Antibody recognition of the N-terminal domain of an ATP synthase delta/epsilon subunit

A glutamate in one of the target's loops is the residue to notice first: the starting antibody holds it with a salt bridge, while most of the surrounding contacts are packing between uncharged or greasy side chains. The target is the N-terminal domain of the ATP synthase F1 complex delta/epsilon subunit from an unclassified Candidatus Omnitrophota bacterium, a part of the machinery that makes ATP.

Target sequence: MAPSYKLRVITPHGEAYSGDVTHTLLPAEDGLVGVLAHHAPYVTSSQGGPLRIRETDGSEKVFRVGIGFFEVAHNEATFLTQSFTSTLSH

The binder is an antibody Fv, with a heavy chain (HC) and a light chain (LC).

Starting antibody, HC and LC: VH: QVQLQESGPGLVKPSETLSLTCTVSGFSISLEIWSWIRQPPGKGLEWIGYIFSSEYSKFHSPLKSRVTISVDTSKNQFSLKLSSVTAADTAVYYCAKLGMLTKKKKLAAGDGDYWGQGTLVTVSS VL: DIQMTQSPSSLSASVGDRVTITCRASENIGNRLAWYQQKQGKAPKLLLYAADSLEDGVPSRFSGSGSGTDYTLTISSLQPEDFATYFCQHYLSLPFTFGQGTKLEIK

The predicted pose of the binder on its target:
Amino acid sequence: MAPSYKLRVITPHGEAYSGDVTHTLLPAEDGLVGVLAHHAPYVTSSQGGPLRIRETDGSEKVFRVGIGFFEVAHNEATFLTQSFTSTLSH
Amino acid sequence: QVQLQESGPGLVKPSETLSLTCTVSGFSISLEIWSWIRQPPGKGLEWIGYIFSSEYSKFHSPLKSRVTISVDTSKNQFSLKLSSVTAADTAVYYCAKLGMLTKKKKLAAGDGDYWGQGTLVTVSS
Amino acid sequence: DIQMTQSPSSLSASVGDRVTITCRASENIGNRLAWYQQKQGKAPKLLLYAADSLEDGVPSRFSGSGSGTDYTLTISSLQPEDFATYFCQHYLSLPFTFGQGTKLEIK
Repeated sequence: MAPSYKLRVITPHGEAYSGDVTHTLLPAEDGLVGVLAHHAPYVTSSQGGPLRIRETDGSEKVFRVGIGFFEVAHNEATFLTQSFTSTLSH
Repeated sequence: QVQLQESGPGLVKPSETLSLTCTVSGFSISLEIWSWIRQPPGKGLEWIGYIFSSEYSKFHSPLKSRVTISVDTSKNQFSLKLSSVTAADTAVYYCAKLGMLTKKKKLAAGDGDYWGQGTLVTVSS
Repeated sequence: DIQMTQSPSSLSASVGDRVTITCRASENIGNRLAWYQQKQGKAPKLLLYAADSLEDGVPSRFSGSGSGTDYTLTISSLQPEDFATYFCQHYLSLPFTFGQGTKLEIK
């Protein structure tokens, strides 16, 4: 029942993710930043790293993102990034 | 070294569209934040908007519907169009990479603040 | 939109003086503030970012301070090349607005 917002992740190849989420933990310029629904307008660059999201069904997903830019306003968020991949690691 | 250069007509008639291009050399335009700023003669700076360069990027501008900012990654260029100009749009127009938006722990080539030299656009009959 | 108000609009000073310019944001900008120097006929040059971080190549006589809504640029000992117009700009959220500028003139 947590409030949600729309998250999109866009790469040079297109929209890599679109969904309603309750939380996003992103690798911002000053470290990891958590974004909940109705977050105040905010922009930041990103050096890349782990992106963790919680979807409305309670599931959590972790991705690897590259260098990019994040914007949230009006309960919508966009992460523009060079890459977006599964977190399957060695 | 990173260089930015504005190009376009220096004189635009009222009600027409002002069109400028910024050519970036020494640094890839891709996945970076690029800005347009203007300064009316003898006045302060006004941030027009920015674009982060990807084919799917969107721009933002306080001038709203009159402004279009676009990117051509194959030419390493980004552009400004300002429609329905009036004398109030007479200004020096700068393209820039605003360095504070990219300051990180690790400095790389192209990290920094870079501005074009500016180009005066006069709106006159 | 976040409005940036600089004070004073202009000032006169002599070489060697300590100069202070202030910038007030209409809301908390969390130290996401930059200072620029602009000499007549030239593009602005970044001096400080993150309120108090000195850009590479900028003389140490320039310093920044402040937090929240109130920020200050200080030139500790004014040099002849420092006569210029100074601008602040926030970059917390869109749009990234500038202050109206402060013109620093030779007395």

Residues are numbered sequentially along each chain as shown, not by an antibody numbering scheme. Both the structures and the changes in binding came from a computer model; nothing was measured in the laboratory.

The glutamate is the target's Glu29, paired with LC Arg32. Elsewhere, the target's Phe69 and Leu80 form a greasy patch met by HC Ile33, Tyr50 and Phe52, and HC Tyr56 lies against Ile10, His13 and Gly14. Each variant below was built on the running best, which at the outset was the starting antibody.

1. HC F52S + HC K104V changed two loops. Phe52, in CDR-H2, packed against the target's Leu80, and Lys104, in CDR-H3, lay against the target's Gln47. F52S + K104V: predicted binding deteriorated versus the running best, which stayed unchanged. The model could not place either Ser52 or Val104 with confidence. Serine is small and polar, so it probably offered Leu80 less to pack against, but the mutations came together and the loss cannot be assigned to one of them.

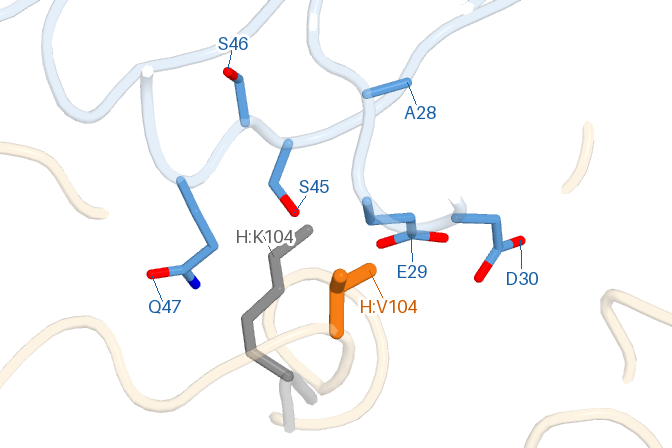
HC K104V in close-up, with the old side chain gray, the new one orange and the target's residues blue, including Glu29, Asp30 and Gln47. Dashes in these pictures mark polar contacts in a single prediction; the description keeps to bonds found in a majority of the models.

2. HC I33Y + HC K104Y put a tyrosine in each of two loops. Ile33, in CDR-H1, packed on the target's Phe69, and Lys104 again started out against Gln47. In terms of binding the target, I33Y + K104Y presumably made the binder inferior to the running best, so neither mutation was kept. Both tyrosines were left without a reliable position. A bulkier, more polar side chain may have suited the place of Ile33 poorly, but this pair cannot separate that effect from the loss of the lysine's charge.

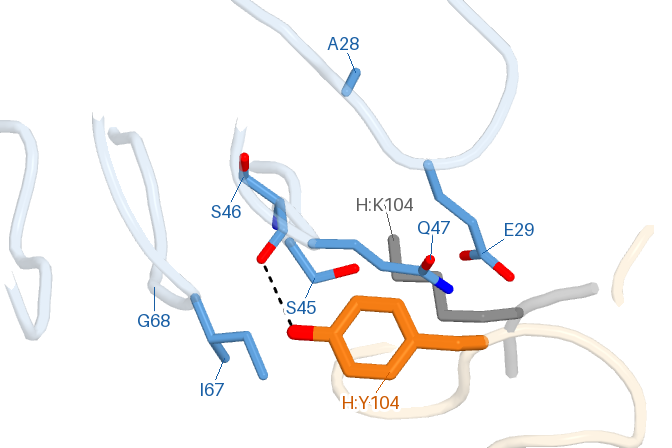
HC K104Y in close-up, with the target's Glu29, Gln47, Ile67 and neighboring residues.

3. HC E32Y replaced a negatively charged side chain in CDR-H1 with a neutral aromatic one. Glu32 had no lasting contact with the target. According to the prediction, the E32Y variant bound the target better than the running best, and it became the new running best. Tyr32 itself only brushed the target's Gln82. More changed in CDR-H2: Phe52 now packed on the target's Thr11, Glu55 packed on Ile10, and the Ser53 side chain hydrogen-bonded to the backbone of Pro12, while Lys104 lost its packing on Gln47. The gain may owe more to those neighbors than to the faint contact of the tyrosine.

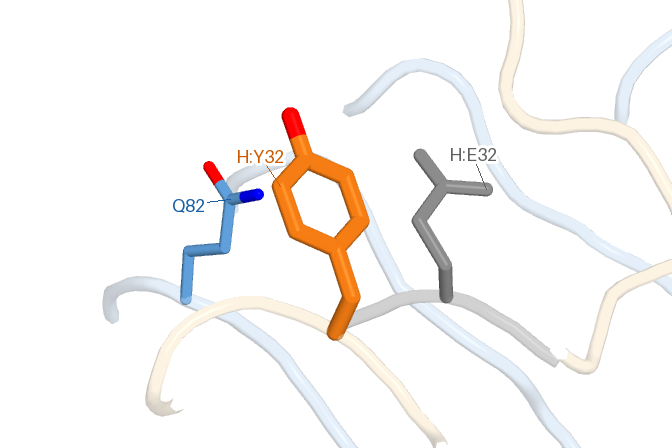
HC E32Y in close-up, beside the target's Gln82.

4. HC E55K + HC T102S reversed a charge in CDR-H2 and trimmed a methyl group in CDR-H3. Glu55 packed on the target's Ile10 and Gly14, and Thr102 packed on the target's Glu29. E55K + T102S: predicted binding improved over the running best, and both mutations were carried forward. Lys55 kept the same two neighbors, whereas Ser102 had no stable contact. LC Leu94 gained packing on the target's Val43, and HC Ser53 lost its contacts with Pro12. With the packing at position 55 preserved, the switch from negative to positive charge may have mattered, but T102S came with it and the contacts do not settle the question.

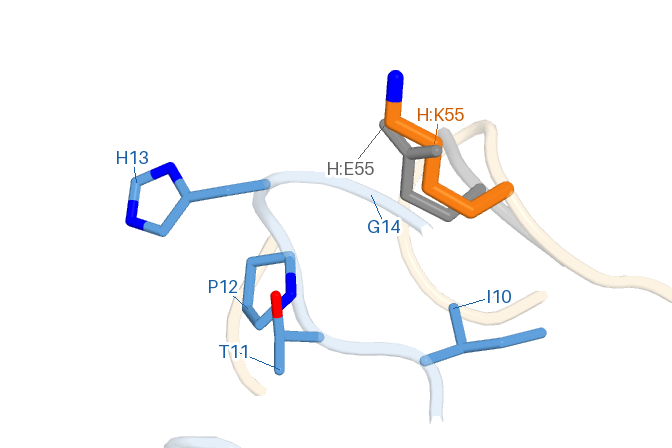
HC E55K in close-up, with the target's Ile10, Thr11, Pro12, His13 and Gly14.

5. HC K104F tested position 104 by itself. In the running best, Lys104 lightly touched the target's Glu29 and Asp30, both acidic. In terms of binding the target, K104F presumably made the binder inferior to the running best, and the lysine stayed. Yet Phe104 made more contacts than the lysine had, packing on the target's Val43, Thr44, Ser45 and Phe69. HC Ser53 also gained packing on Pro12, while HC Phe52 lost its hold on Pro12 and LC Phe96 its hold on Phe69. A likely reason is the loss of a positive charge near two negative ones, which new packing did not make up for.

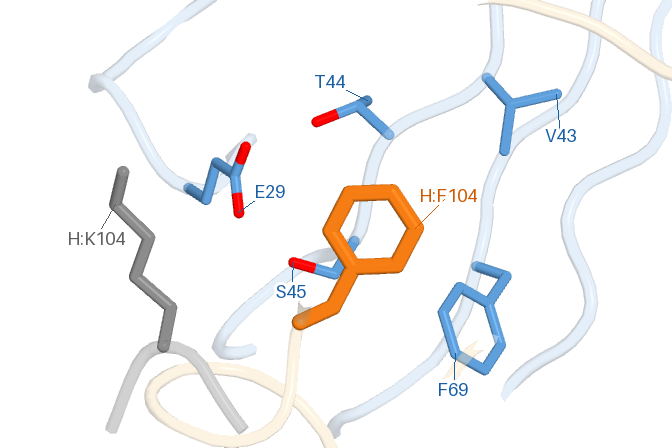
HC K104F in close-up, with the target's Glu29, Val43, Thr44, Ser45 and Phe69.

6. HC L31D + HC Y32N + LC L94A altered both chains. The backbone of HC Leu31 hydrogen-bonded to the target's Gln82, HC Tyr32 grazed the same residue, and LC Leu94, in CDR-L3, packed on the target's Val43 and Glu71. According to the prediction, the L31D + Y32N + L94A variant bound the target far worse than the running best, which was retained. None of the three new side chains settled into a trustworthy position. All three mutations cut back greasy or aromatic surface, a plausible cause of the drop, though their separate shares are unknown.

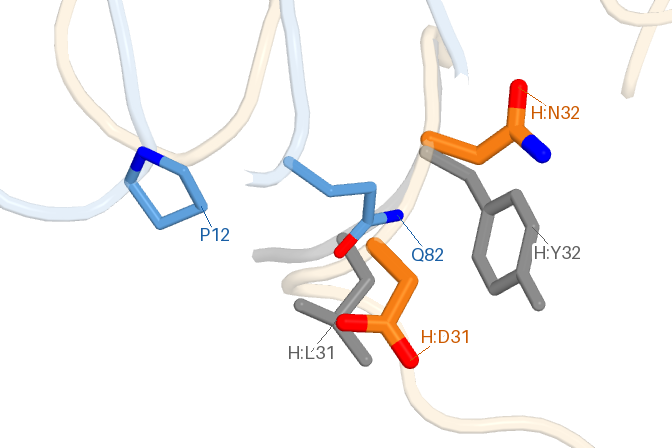
HC L31D and HC Y32N in close-up, with the target's Pro12 and Gln82.

7. HC G99P changed a CDR-H3 residue that had no stable contact with the target. G99P: predicted binding deteriorated versus the running best, and the glycine was kept. Pro99 did not reach the target either, and the one recorded loss was elsewhere, where LC Leu94 no longer packed on Val43. Proline restricts the backbone far more than glycine does, so the effect may have passed through the shape of the loop, but the contacts do not demonstrate it.

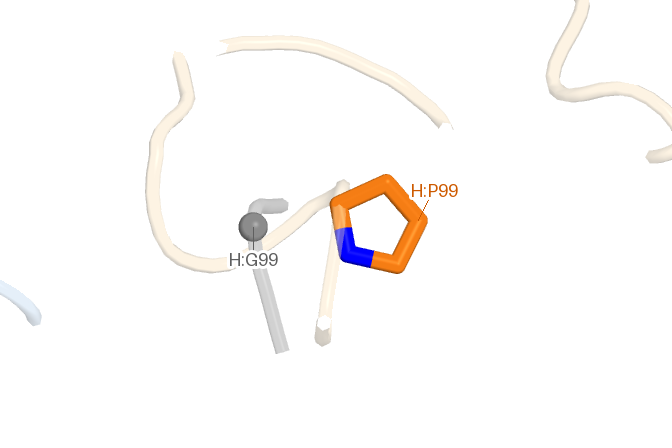
HC G99P in close-up, with no target residue near enough to be drawn.

8. HC F52Y + HC K58N + HC L107F combined two CDR-H2 mutations with one in CDR-H3. Phe52 packed on the target's Ile10, Thr11, Pro12, Leu80 and Thr81; Lys58 packed on the target's Glu71 and formed a salt bridge with it; Leu107 lay against Gln47. In terms of binding the target, F52Y + K58N + L107F presumably made the binder far inferior to the running best, so all three were dropped. The modelled pose shifted. Tyr52 kept only Leu80, Asn58 hydrogen-bonded to Glu71, and Phe107 had no stable contact. HC Lys55 lost Gly14, and HC Tyr56 lost Thr78 and Leu80. Replacing a charged partner of Glu71 with a neutral one probably contributed, but the combination hides how much.

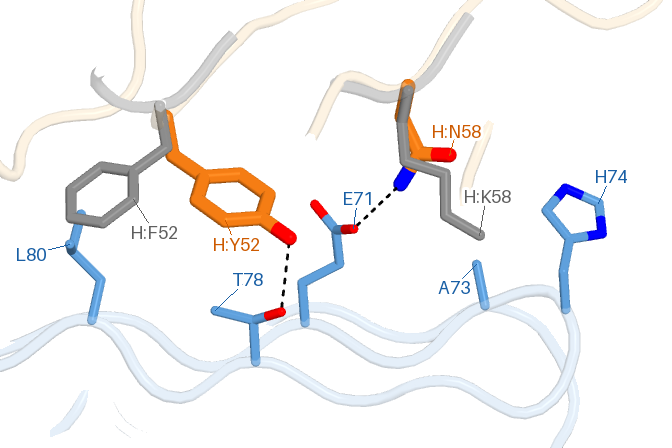
HC F52Y and HC K58N in close-up, with the target's Glu71, Ala73, His74, Thr78 and Leu80.

9. LC R32S addressed the salt bridge between Arg32, in CDR-L1, and the target's Glu29. According to the prediction, the R32S variant bound the target far worse than the running best, and the arginine stayed. Ser32 had no dependable position in the model. Serine is short and uncharged, so it cannot replace the charge pairing with Glu29, which is the likely reason for so large a drop from a single mutation.

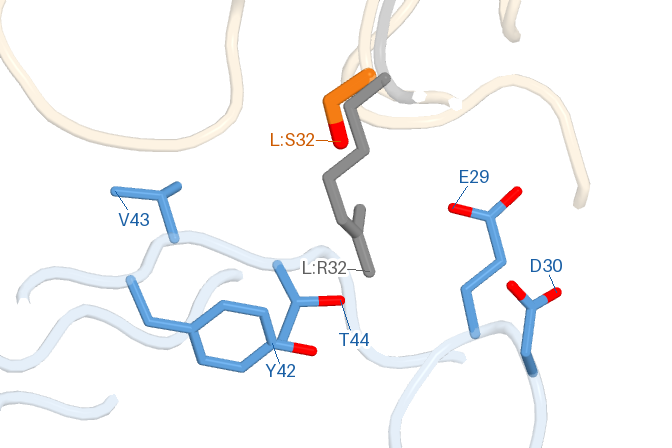
LC R32S in close-up, with the target's Glu29, Asp30, Tyr42, Val43 and Thr44.

10. HC K58Q isolated position 58, where Lys58 packed on the target's Glu71 and formed a salt bridge with it. K58Q: predicted binding deteriorated sharply versus the running best, which was left as it was. Gln58 hydrogen-bonded to the target's Thr78 instead, and the pose shifted. HC Leu31 gained packing on Pro12 and HC Tyr56 on Glu15, but Tyr56 lost Thr78 and Leu80, and HC Lys55 lost Gly14. Glutamine is polar but neutral, so the missing positive charge opposite Glu71 is the probable cause.

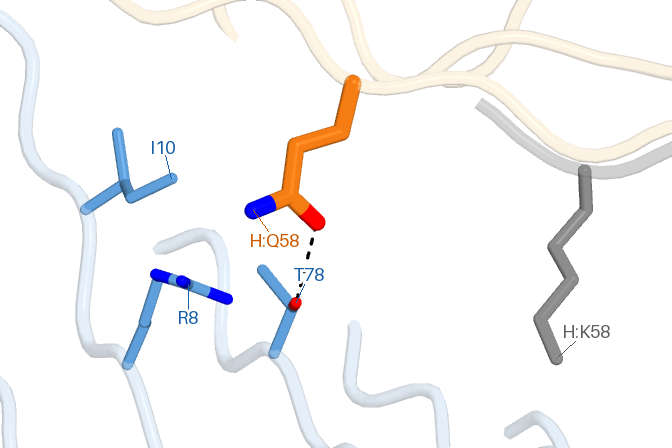
HC K58Q in close-up, with the target's Arg8, Ile10 and Thr78.

11. HC Y56V + LC F96M reduced one aromatic side chain in each chain to an aliphatic one. HC Tyr56 packed on the target's Ile10, Thr78 and Leu80 and hydrogen-bonded to Glu71, while LC Phe96, in CDR-L3, packed on Val43 and Phe69. In terms of binding the target, Y56V + F96M presumably made the binder far inferior to the running best, and both aromatics were kept. Val56 still reached Ile10 and Leu80, Met96 had no stable contact, and HC Phe52 lost Ile10. Valine is smaller and cannot form the tyrosine's hydrogen bond, which may explain part of the loss, but this pair alone does not divide the blame.

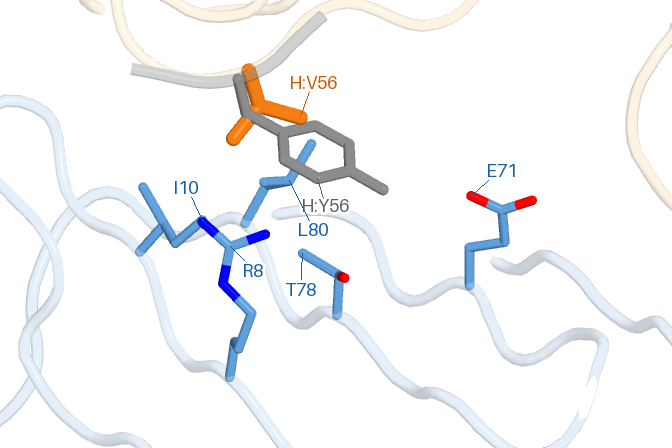
HC Y56V in close-up, with the target's Arg8, Ile10, Glu71, Thr78 and Leu80.

12. HC L101F + LC F96M tried the same light-chain mutation with a different partner. HC Leu101, in CDR-H3, only skimmed the target's Glu29 and Ser45, and LC Phe96 packed on Val43 and Phe69. According to the prediction, the L101F + F96M variant bound the target about as well as the running best, so the running best was not replaced. Phe101 still skimmed Glu29, Met96 kept Phe69 but not Val43, and the backbone of HC Lys106 gained a hydrogen bond to Gln47. Methionine is also greasy, so it may partly stand in for phenylalanine here, unless L101F offset a cost.

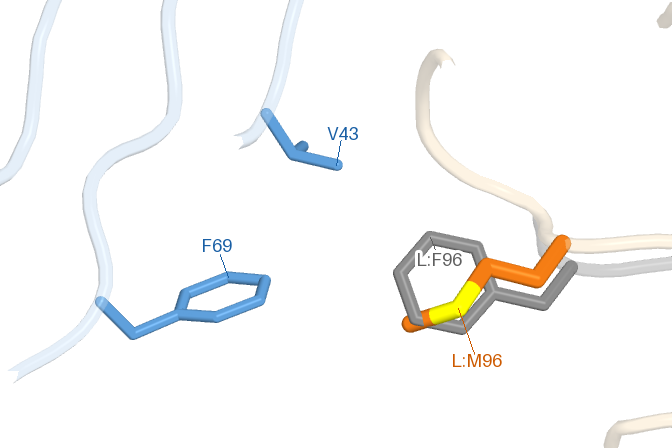
LC F96M in close-up, with the target's Val43 and Phe69.

13. HC Y50F removed a single hydroxyl group in CDR-H2. Tyr50 made light contact with the target's Phe69, Glu71 and Leu80. Y50F: predicted binding held steady versus the running best, and the tyrosine was retained. Phe50 packed on Phe69 and Leu80. The hydroxyl therefore seems to matter little, and the aromatic ring appears to be enough beside these greasy neighbors.

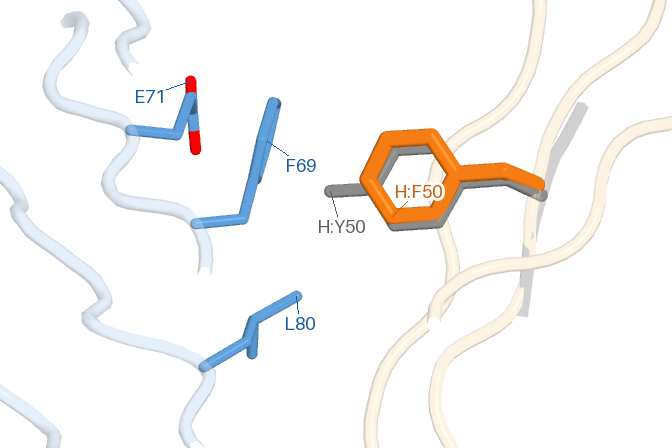
HC Y50F in close-up, with the target's Phe69, Glu71 and Leu80.

14. HC Y50G took the whole side chain away from the same position, where Tyr50 lightly touched Phe69, Glu71 and Leu80. In terms of binding the target, Y50G presumably made the binder inferior to the running best, and it was not carried forward. Gly50 had no stable contact. Some neighbors gained: HC Ser30 packed on Pro12, HC Tyr32 packed on Phe69, and the backbone of HC Ser102 hydrogen-bonded to Glu29. Others lost: the backbone of HC Leu31 let go of Gln82, and HC Phe52 let go of Thr11 and Pro12. The missing aromatic surface is the likeliest reason.

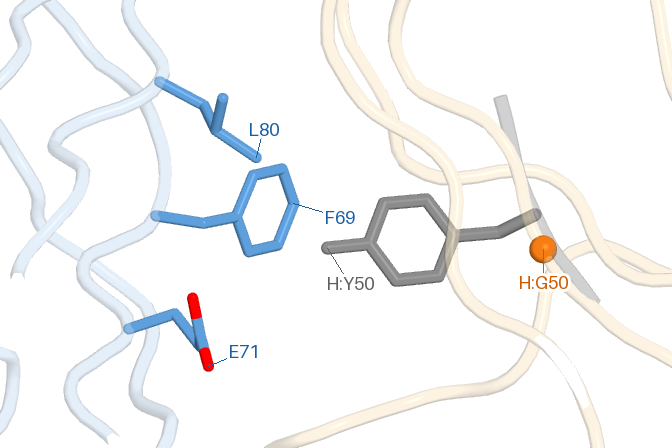
HC Y50G in close-up, with the target's Phe69, Glu71 and Leu80.

15. LC R32A returned to the arginine that forms a salt bridge with the target's Glu29. According to the prediction, the R32A variant bound the target far worse than the running best, which kept its arginine. Ala32 had no stable contact. The backbone of HC Ser30 gained a hydrogen bond to Gln82 and HC Tyr32 packed on Phe69, but LC Leu94 lost Val43 and LC Phe96 lost Phe69. Alanine, like serine, is small and uncharged, so the lost pairing with Glu29 again offers the simplest explanation.

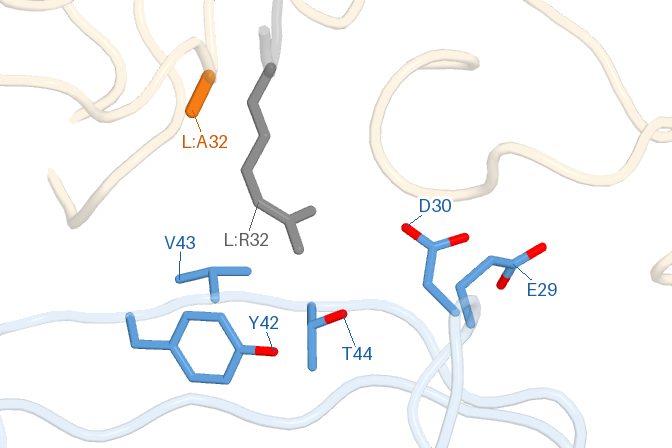
LC R32A in close-up, with the target's Glu29, Asp30, Tyr42, Val43 and Thr44.

16. HC G99P + HC L101F + HC D111S made three changes in CDR-H3. Gly99 and Asp111 had no stable contact with the target, and Leu101 only skimmed Glu29 and Ser45. G99P + L101F + D111S: predicted binding improved over the running best, and all three mutations were adopted. Pro99 and Ser111 still made no stable contact, and Phe101 skimmed the same two residues as before. The one recorded gain was HC Ser53 packing on Pro12. The contacts do not explain the improvement. Because G99P alone had been predicted to weaken binding, its effect seems to depend on its companions, and no single mutation can take the credit.

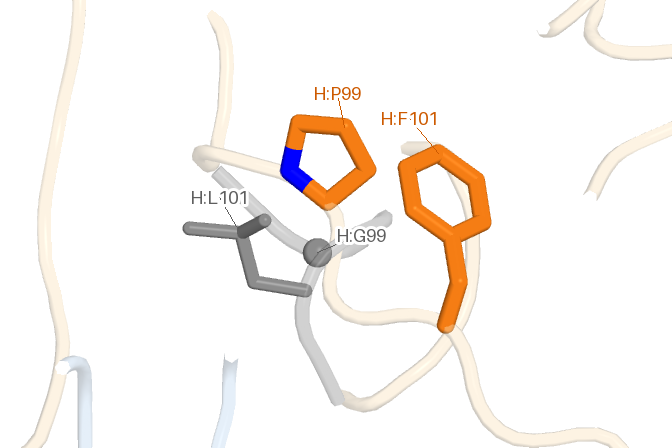
HC G99P and HC L101F in close-up, with no target residue near enough to be drawn.

That variant was the overall best, and its predicted binding was far better than that of the starting antibody. It carries E32Y, E55K, G99P, L101F, T102S and D111S, all in HC.

Best antibody, HC and LC: VH: QVQLQESGPGLVKPSETLSLTCTVSGFSISLYIWSWIRQPPGKGLEWIGYIFSSKYSKFHSPLKSRVTISVDTSKNQFSLKLSSVTAADTAVYYCAKLPMFSKKKKLAAGSGDYWGQGTLVTVSS VL: DIQMTQSPSSLSASVGDRVTITCRASENIGNRLAWYQQKQGKAPKLLLYAADSLEDGVPSRFSGSGSGTDYTLTISSLQPEDFATYFCQHYLSLPFTFGQGTKLEIK

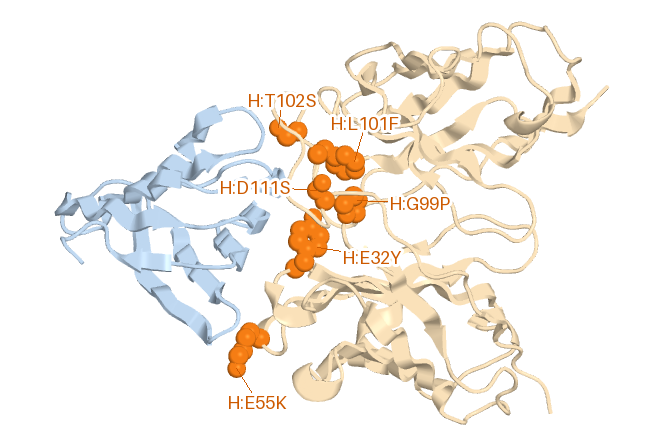
The whole complex, with the target pale blue, the binder pale orange and the side chains that differ from the starting antibody shown as orange spheres.

What does this target want from a binder? Above all, the predictions favor positive charge at two places. LC position 32 calls for arginine opposite the target's Glu29, since serine and alanine were each expected to cost a great deal. HC position 58 calls for lysine opposite Glu71: glutamine alone was strongly disfavored, and asparagine fared no better in combination. Lysine is also favored at HC position 104. Phenylalanine did worse there on its own, and valine and tyrosine did worse alongside other mutations.

Between these charges, the target's Ile10, Phe69 and Leu80 favor greasy and aromatic partners. HC position 50 needs an aromatic ring, with or without the hydroxyl, and glycine is best avoided. HC Phe52 and Tyr56 cover much of this surface and look worth keeping, though their replacements were only tried in combinations. The same doubt applies to HC Ile33 and LC Leu94. LC Phe96 appears more forgiving, since methionine was tolerated beside L101F.

At the edge of the site, tyrosine is preferred to glutamate at HC position 32, and lysine at HC position 55 is compatible with a better binder, although it arrived together with T102S. CDR-H3 calls for the most caution: its helpful mutations worked as a set, with few direct contacts to account for them, so they are best carried together. More contact is not always better either, as K104F gained packing and was still predicted to bind less well.